Tuning an antibody against dynein light chain

The starting design is an antibody Fv that sits across a helix of its target, dynein light chain, and reaches a neighbouring loop. Every structure and binding outcome here is a computed prediction, not a measurement.

Target sequence: MADEEAGKEGEKKIVHVYPLVKHTDMNEEMRIEAIELSITACEKYSSNYEHAAKIIKENMDKKFGIYWHVVVGEGFGFEVSYETENILYLFFAGNLAIVLWKCS

Starting design: VH: EVQLVQSGAEVKKPGESLKISCKGSGYDFDLSFGGWVRQMPGKGLEWMGIIFPGLSETRYSPSFQGQVTISADKSISTAYLQWSSLKASDTAMYYCARIRRYLVASDFWGQGTLVTVSS VL: DIQMTQSPSSLSASVGDRVTITCRASQSIDGYLNWYQQKPGKAPKLLIYAAKRLKSGVPSRFSGSGSGTDFTLTISSLQPEDFATYYCQQSYVLPLTFGQGTKVEVK

Numbering is sequential along each chain, and "heavy" and "light" always label the antibody's residues. Heavy CDR-H1 and CDR-H2 gather around target T40 and K44, while CDR-H3 meets target E33, E36 and E43. The light chain touches target V15, H16 and Y18 in the loop, and E28 and I32 on the helix. Each variant is compared with the parent sequence, the best design so far.

Heavy D30 forms a salt bridge with target K44. Heavy L31 rests against target T40, A41 and K44, its backbone hydrogen-bonding to T40. Should we expect heavy D30V/L31V to boost binding?

Prediction: No, expect a steep decline. The variant has no reliable pose. Valine cannot pair with lysine and is shorter than leucine, so either mutation could contribute.

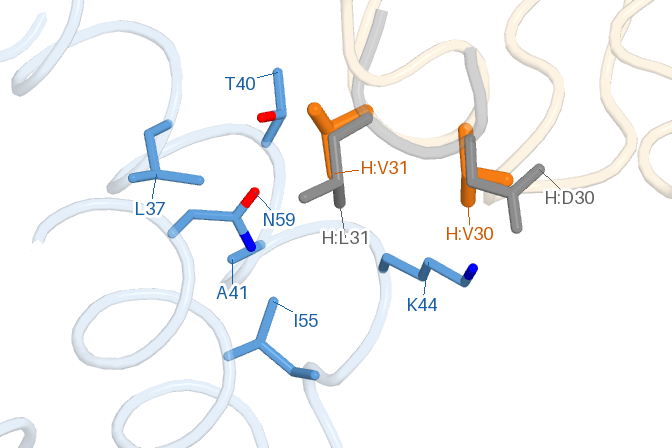
Heavy D30V/L31V laid onto the parent's pose near target T40, A41 and K44, with old side chains gray, new ones orange and target residues blue. These views use one predicted model apiece and draw its polar contacts as dashes; a bond that most other predictions lack is treated as absent in the text.

Heavy R100 pairs with target E33 and leans on E36, while the backbone of light Y92 hydrogen-bonds to target H16. Is heavy R100L with light Y92T better, worse or the same?

Prediction: Much worse, with the placement uncertain. Leucine offers target E33 no polar partner, which may matter, though the light mutation could share the blame.

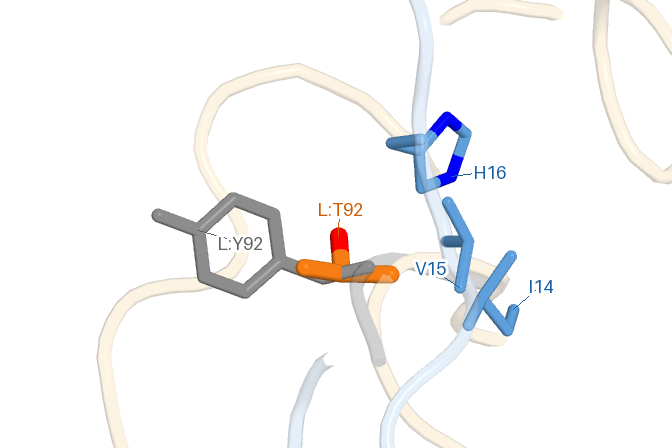
Light Y92T beside target I14, V15 and H16.

Heavy F52 lies against target T40 and K44. Heavy Y102 covers target P19 and I35 and makes a backbone hydrogen bond to E36, and light S91 grazes target Y18. Does heavy F52W/Y102L with light S91L leave binding unchanged?

Prediction: No, binding drops sharply, and no clear pose emerges. Enlarging two side chains while removing a ring may spoil the fit.

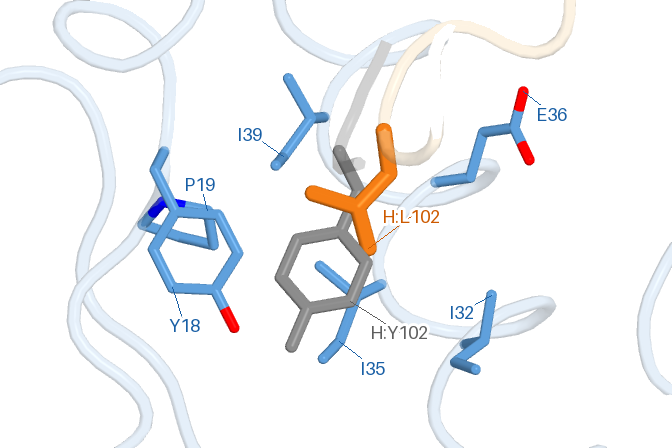
Heavy Y102L among target P19, I35, E36 and I39.

Heavy G54 just brushes target K44, which heavy F52 also contacts. Should we expect heavy F52W/G54V to help?

Prediction: No, expect a decline. The pose is unresolved, but both mutations add bulk, so crowding near target K44 is plausible.

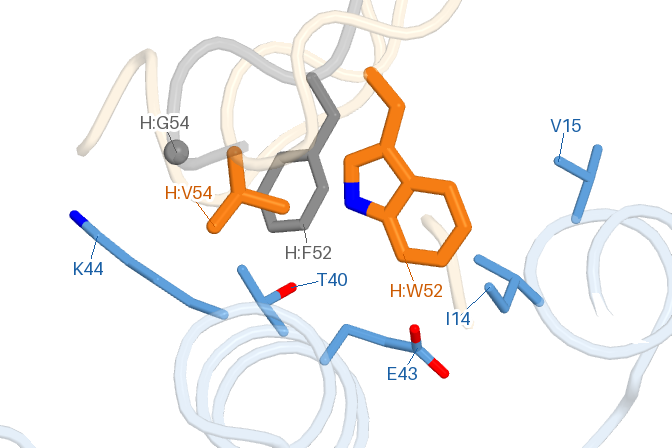
Heavy F52W/G54V near target T40, E43 and K44.

Heavy L103 skims target Y18 and I32. Light Y49 hydrogen-bonds to target E28 and lies on I32, and heavy R100 pairs with target E33. How does heavy R100E/L103F with light Y49R compare with the parent sequence?

Prediction: Far worse, with no dependable pose. Glutamate facing target E33 and E36 probably brings repulsion, although its effect is not isolated.

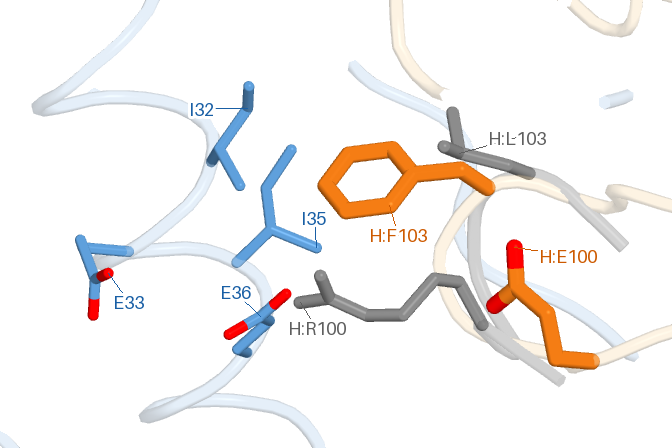
Heavy R100E/L103F beside target I32, E33 and E36.

Light Y32 sits against target Y18, heavy D30 pairs with target K44, and heavy Y102 covers target P19 and I35. Does heavy D30G/Y102F with light Y32V leave binding as it is?

Prediction: No, it falls a long way, and the model cannot settle on a pose. As with heavy D30V, the charge that meets target K44 is gone, which is one possible cause.

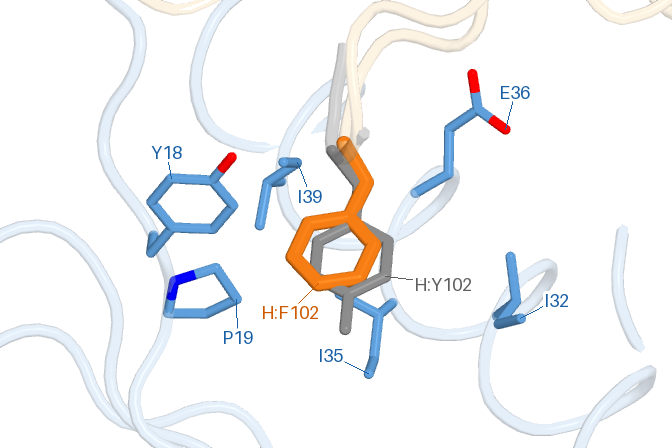
Heavy Y102F among target P19, I35, E36 and I39.

Light R53 lies near the similarly charged target R31. Light Y49 contacts target E28 and I32, and heavy Y102 contacts target P19, I35 and E36. Should heavy Y102L with light Y49D/R53Y boost binding?

Prediction: No, expect a large loss and an uncertain pose. Any relief near target R31 may be outweighed by losing two tyrosine contacts and putting an acid near target E28.

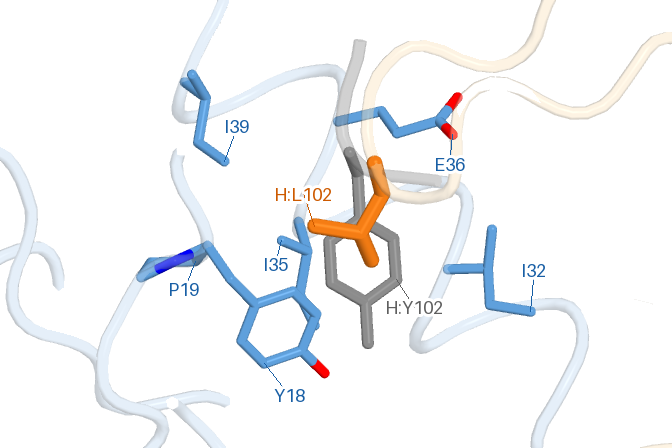
Heavy Y102L beside target Y18, P19 and I35.

Heavy R59 has only a glancing contact with target I14. Heavy Y102 rests on target P19 and I35, and light Y32 on target Y18. Is heavy R59N/Y102V with light Y32F better, worse or the same?

Prediction: Much worse, with no trustworthy placement. Valine may be too small to cover what heavy Y102 does.

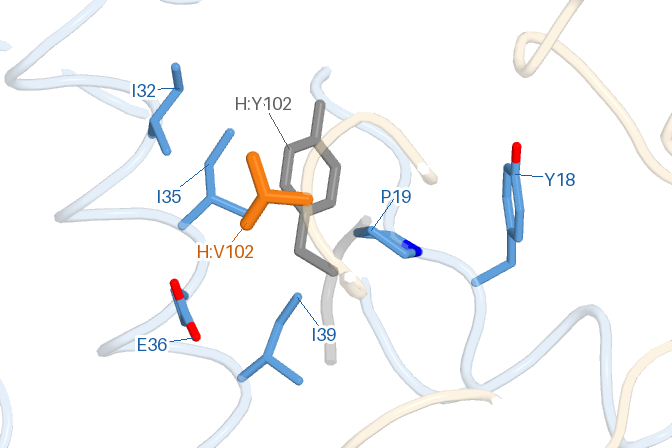
Heavy Y102V near target P19, I35 and I39.

Heavy R101 forms a salt bridge with target E43, lies along I39 and T40, and hydrogen-bonds to V17 and E36. On either side, heavy R100 meets target E33 and heavy Y102 meets target P19 and I35. Does heavy R100Y/R101T/Y102W leave binding unchanged?

Prediction: No, it goes far down, and the pose is in doubt. Every replacement of heavy Y102 so far accompanies a large loss, suggesting a close fit for tyrosine, though none is tested alone.

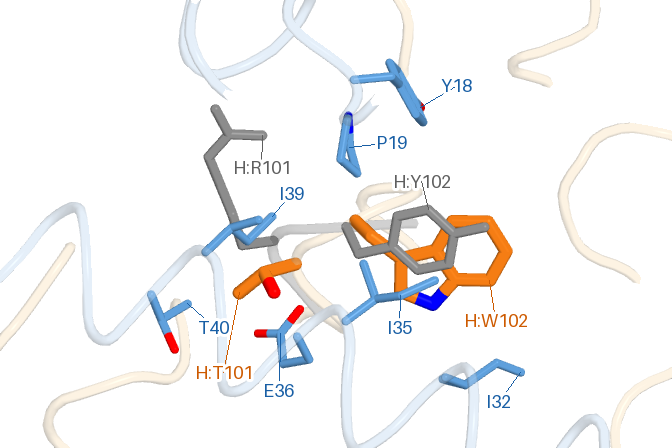
Heavy R101T/Y102W laid onto the parent's pose near target P19, I35, E36 and T40.

Heavy D28 grazes target N59, and heavy L55 rests on target K44. Should we expect a boost from heavy D28L/L55F?

Prediction: No, expect a steep decline. Without a firm pose, the contacts do not explain it, though a bulkier ring might crowd target K44.

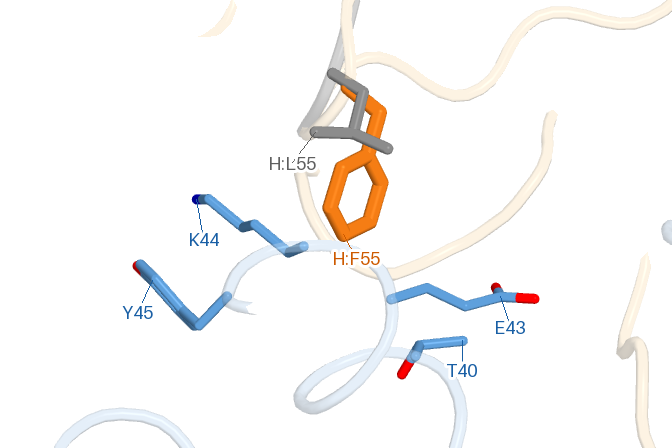
Heavy L55F laid onto the parent's pose near target E43, K44 and Y45.

Heavy V104 only skims target V15 and Y18, while light Y32 lies against Y18. How does heavy V104F with light Y32R compare?

Prediction: Better, and this variant becomes the parent sequence. Both new side chains press on target Y18, and heavy K74 no longer sits near the like charge of target K44. Phenylalanine adds contact surface, and arginine can lie along an aromatic ring. Either may help, but their effects cannot be separated.

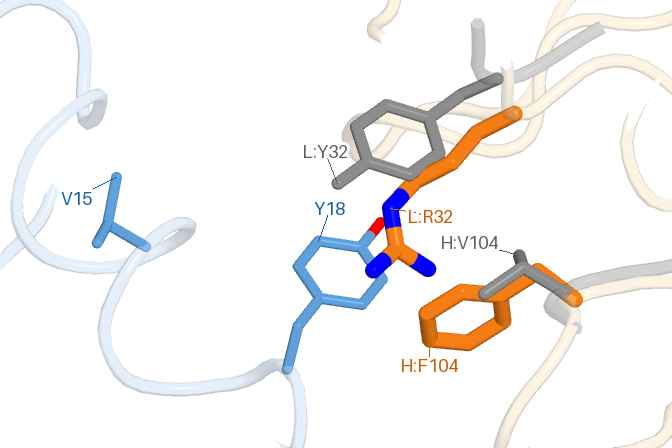
Heavy V104F and light Y32R beside target V15 and Y18.

Heavy F104 now contacts target Y18, while heavy R100 and R101 form salt bridges with target E33 and E43. Does heavy R100Y/R101I/F104L leave binding unchanged?

Prediction: No, binding goes up, and all three mutations join the parent sequence. Heavy Y100 spreads over target I32, E33 and E36 and hydrogen-bonds to E33. Heavy I101 and L104 settle against target H16, with the I101 backbone bonding to H16 and E36. Closer packing apparently makes up for the lost salt bridges. Heavy R100Y also appears in an earlier losing variant, so its companions seem to matter.

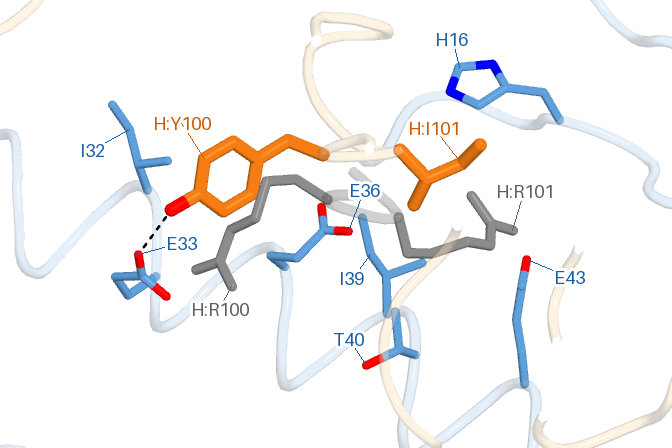
Heavy R100Y/R101I near target H16, I32, E33 and E36.

Neither light K55 nor light V93 holds a steady contact with the target. Should light K55R/V93S boost binding?

Prediction: No, expect about the same, so the parent sequence stays. Light R55 just reaches target I32, light S93 makes no lasting contact, and heavy L31 picks up target A41. These changes are probably too marginal to matter.

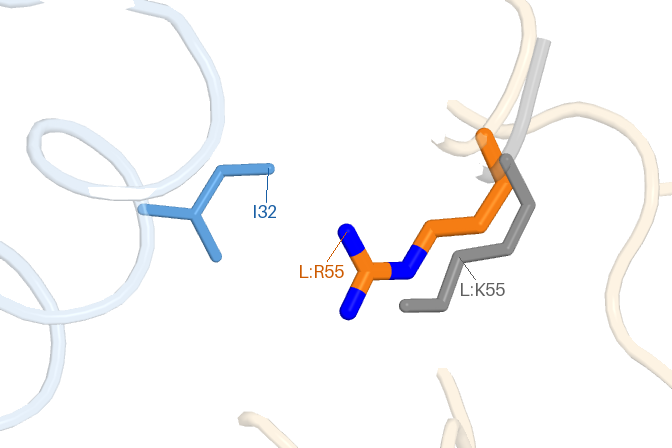
Light K55R near target I32.

Heavy I99 only brushes target E36, and light K55 has no stable partner on the target. Is heavy I99V with light K55R better, worse or the same?

Prediction: Far worse, with no convincing pose. Light K55R is tolerated in the previous variant, so suspicion falls on heavy I99V. The contacts do not explain this, but isoleucine may support the shape of CDR-H3.

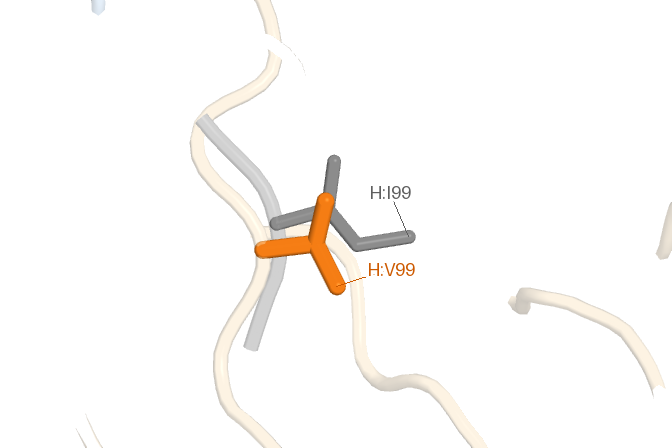
Heavy I99V, with no target residue close enough to draw.

Heavy L31 lies on target T40 and K44, and heavy I101 on target H16. Does heavy L31F/I101K leave binding unchanged?

Prediction: No, it falls sharply, and the placement is unclear. Valine and phenylalanine at heavy 31 both accompany losses, hinting that leucine fits best. Lysine may also pack less well on target H16.

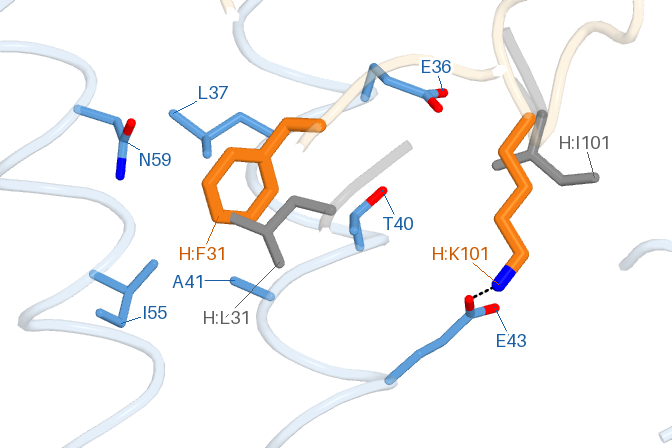
Heavy L31F/I101K near target E36, T40, A41 and E43.

Light G31, like light K55, makes no consistent target contact. Should we expect light G31N/K55R to improve binding?

Prediction: No, expect a decline. Light R55 gains a salt bridge with target E29, while light N31 finds no steady partner. Meanwhile, heavy I50 and R59 lose their contacts with target I14, and heavy E57 leaves target K12. A shift away from that loop may cost more than the new charge pair gains.

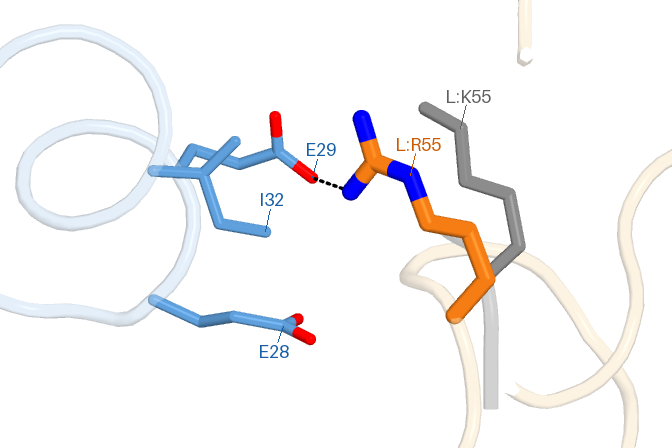
Light K55R near target E28, E29 and I32.

The best design carries heavy R100Y/R101I/V104L and light Y32R. It is predicted to bind far better than the start, with moderate confidence in its modelled interface.

Final design: VH: EVQLVQSGAEVKKPGESLKISCKGSGYDFDLSFGGWVRQMPGKGLEWMGIIFPGLSETRYSPSFQGQVTISADKSISTAYLQWSSLKASDTAMYYCARIYIYLLASDFWGQGTLVTVSS VL: DIQMTQSPSSLSASVGDRVTITCRASQSIDGRLNWYQQKPGKAPKLLIYAAKRLKSGVPSRFSGSGSGTDFTLTISSLQPEDFATYYCQQSYVLPLTFGQGTKVEVK

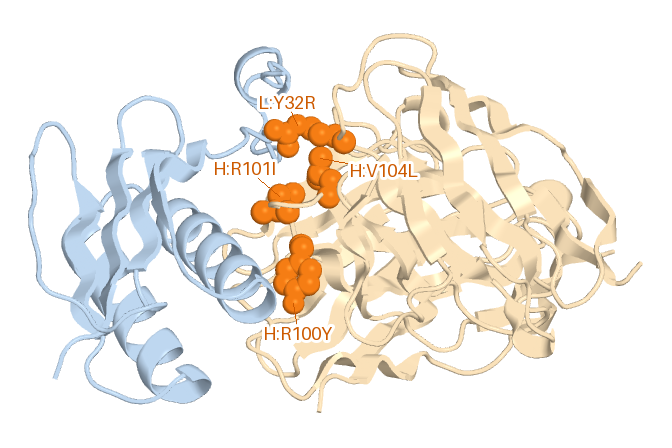
The final complex, with the target pale blue, the binder pale orange and side chains that differ from the start as orange spheres.

The predictions favor a binder that holds both helix and loop, although the mutations come in groups and individual roles remain inferences. On the helix, they favor an acid at heavy 30 for target K44, with heavy L31, F52 and L55 packed around target T40 and K44. Tyrosines suit heavy 100, against target I32, E33 and E36; heavy 102, against target P19, I35 and I39; and light 49, against target E28 and I32.

On the loop, they favor branched nonpolar side chains at heavy 101 and 104 for target H16, arginine at light 32 for target Y18, and intact CDR-H2 contacts with target K12 and I14. They argue against extra bulk around target K44, acids facing the target's glutamates, replacing heavy Y102, shortening heavy I99, and gaining a peripheral salt bridge at the expense of the loop contacts.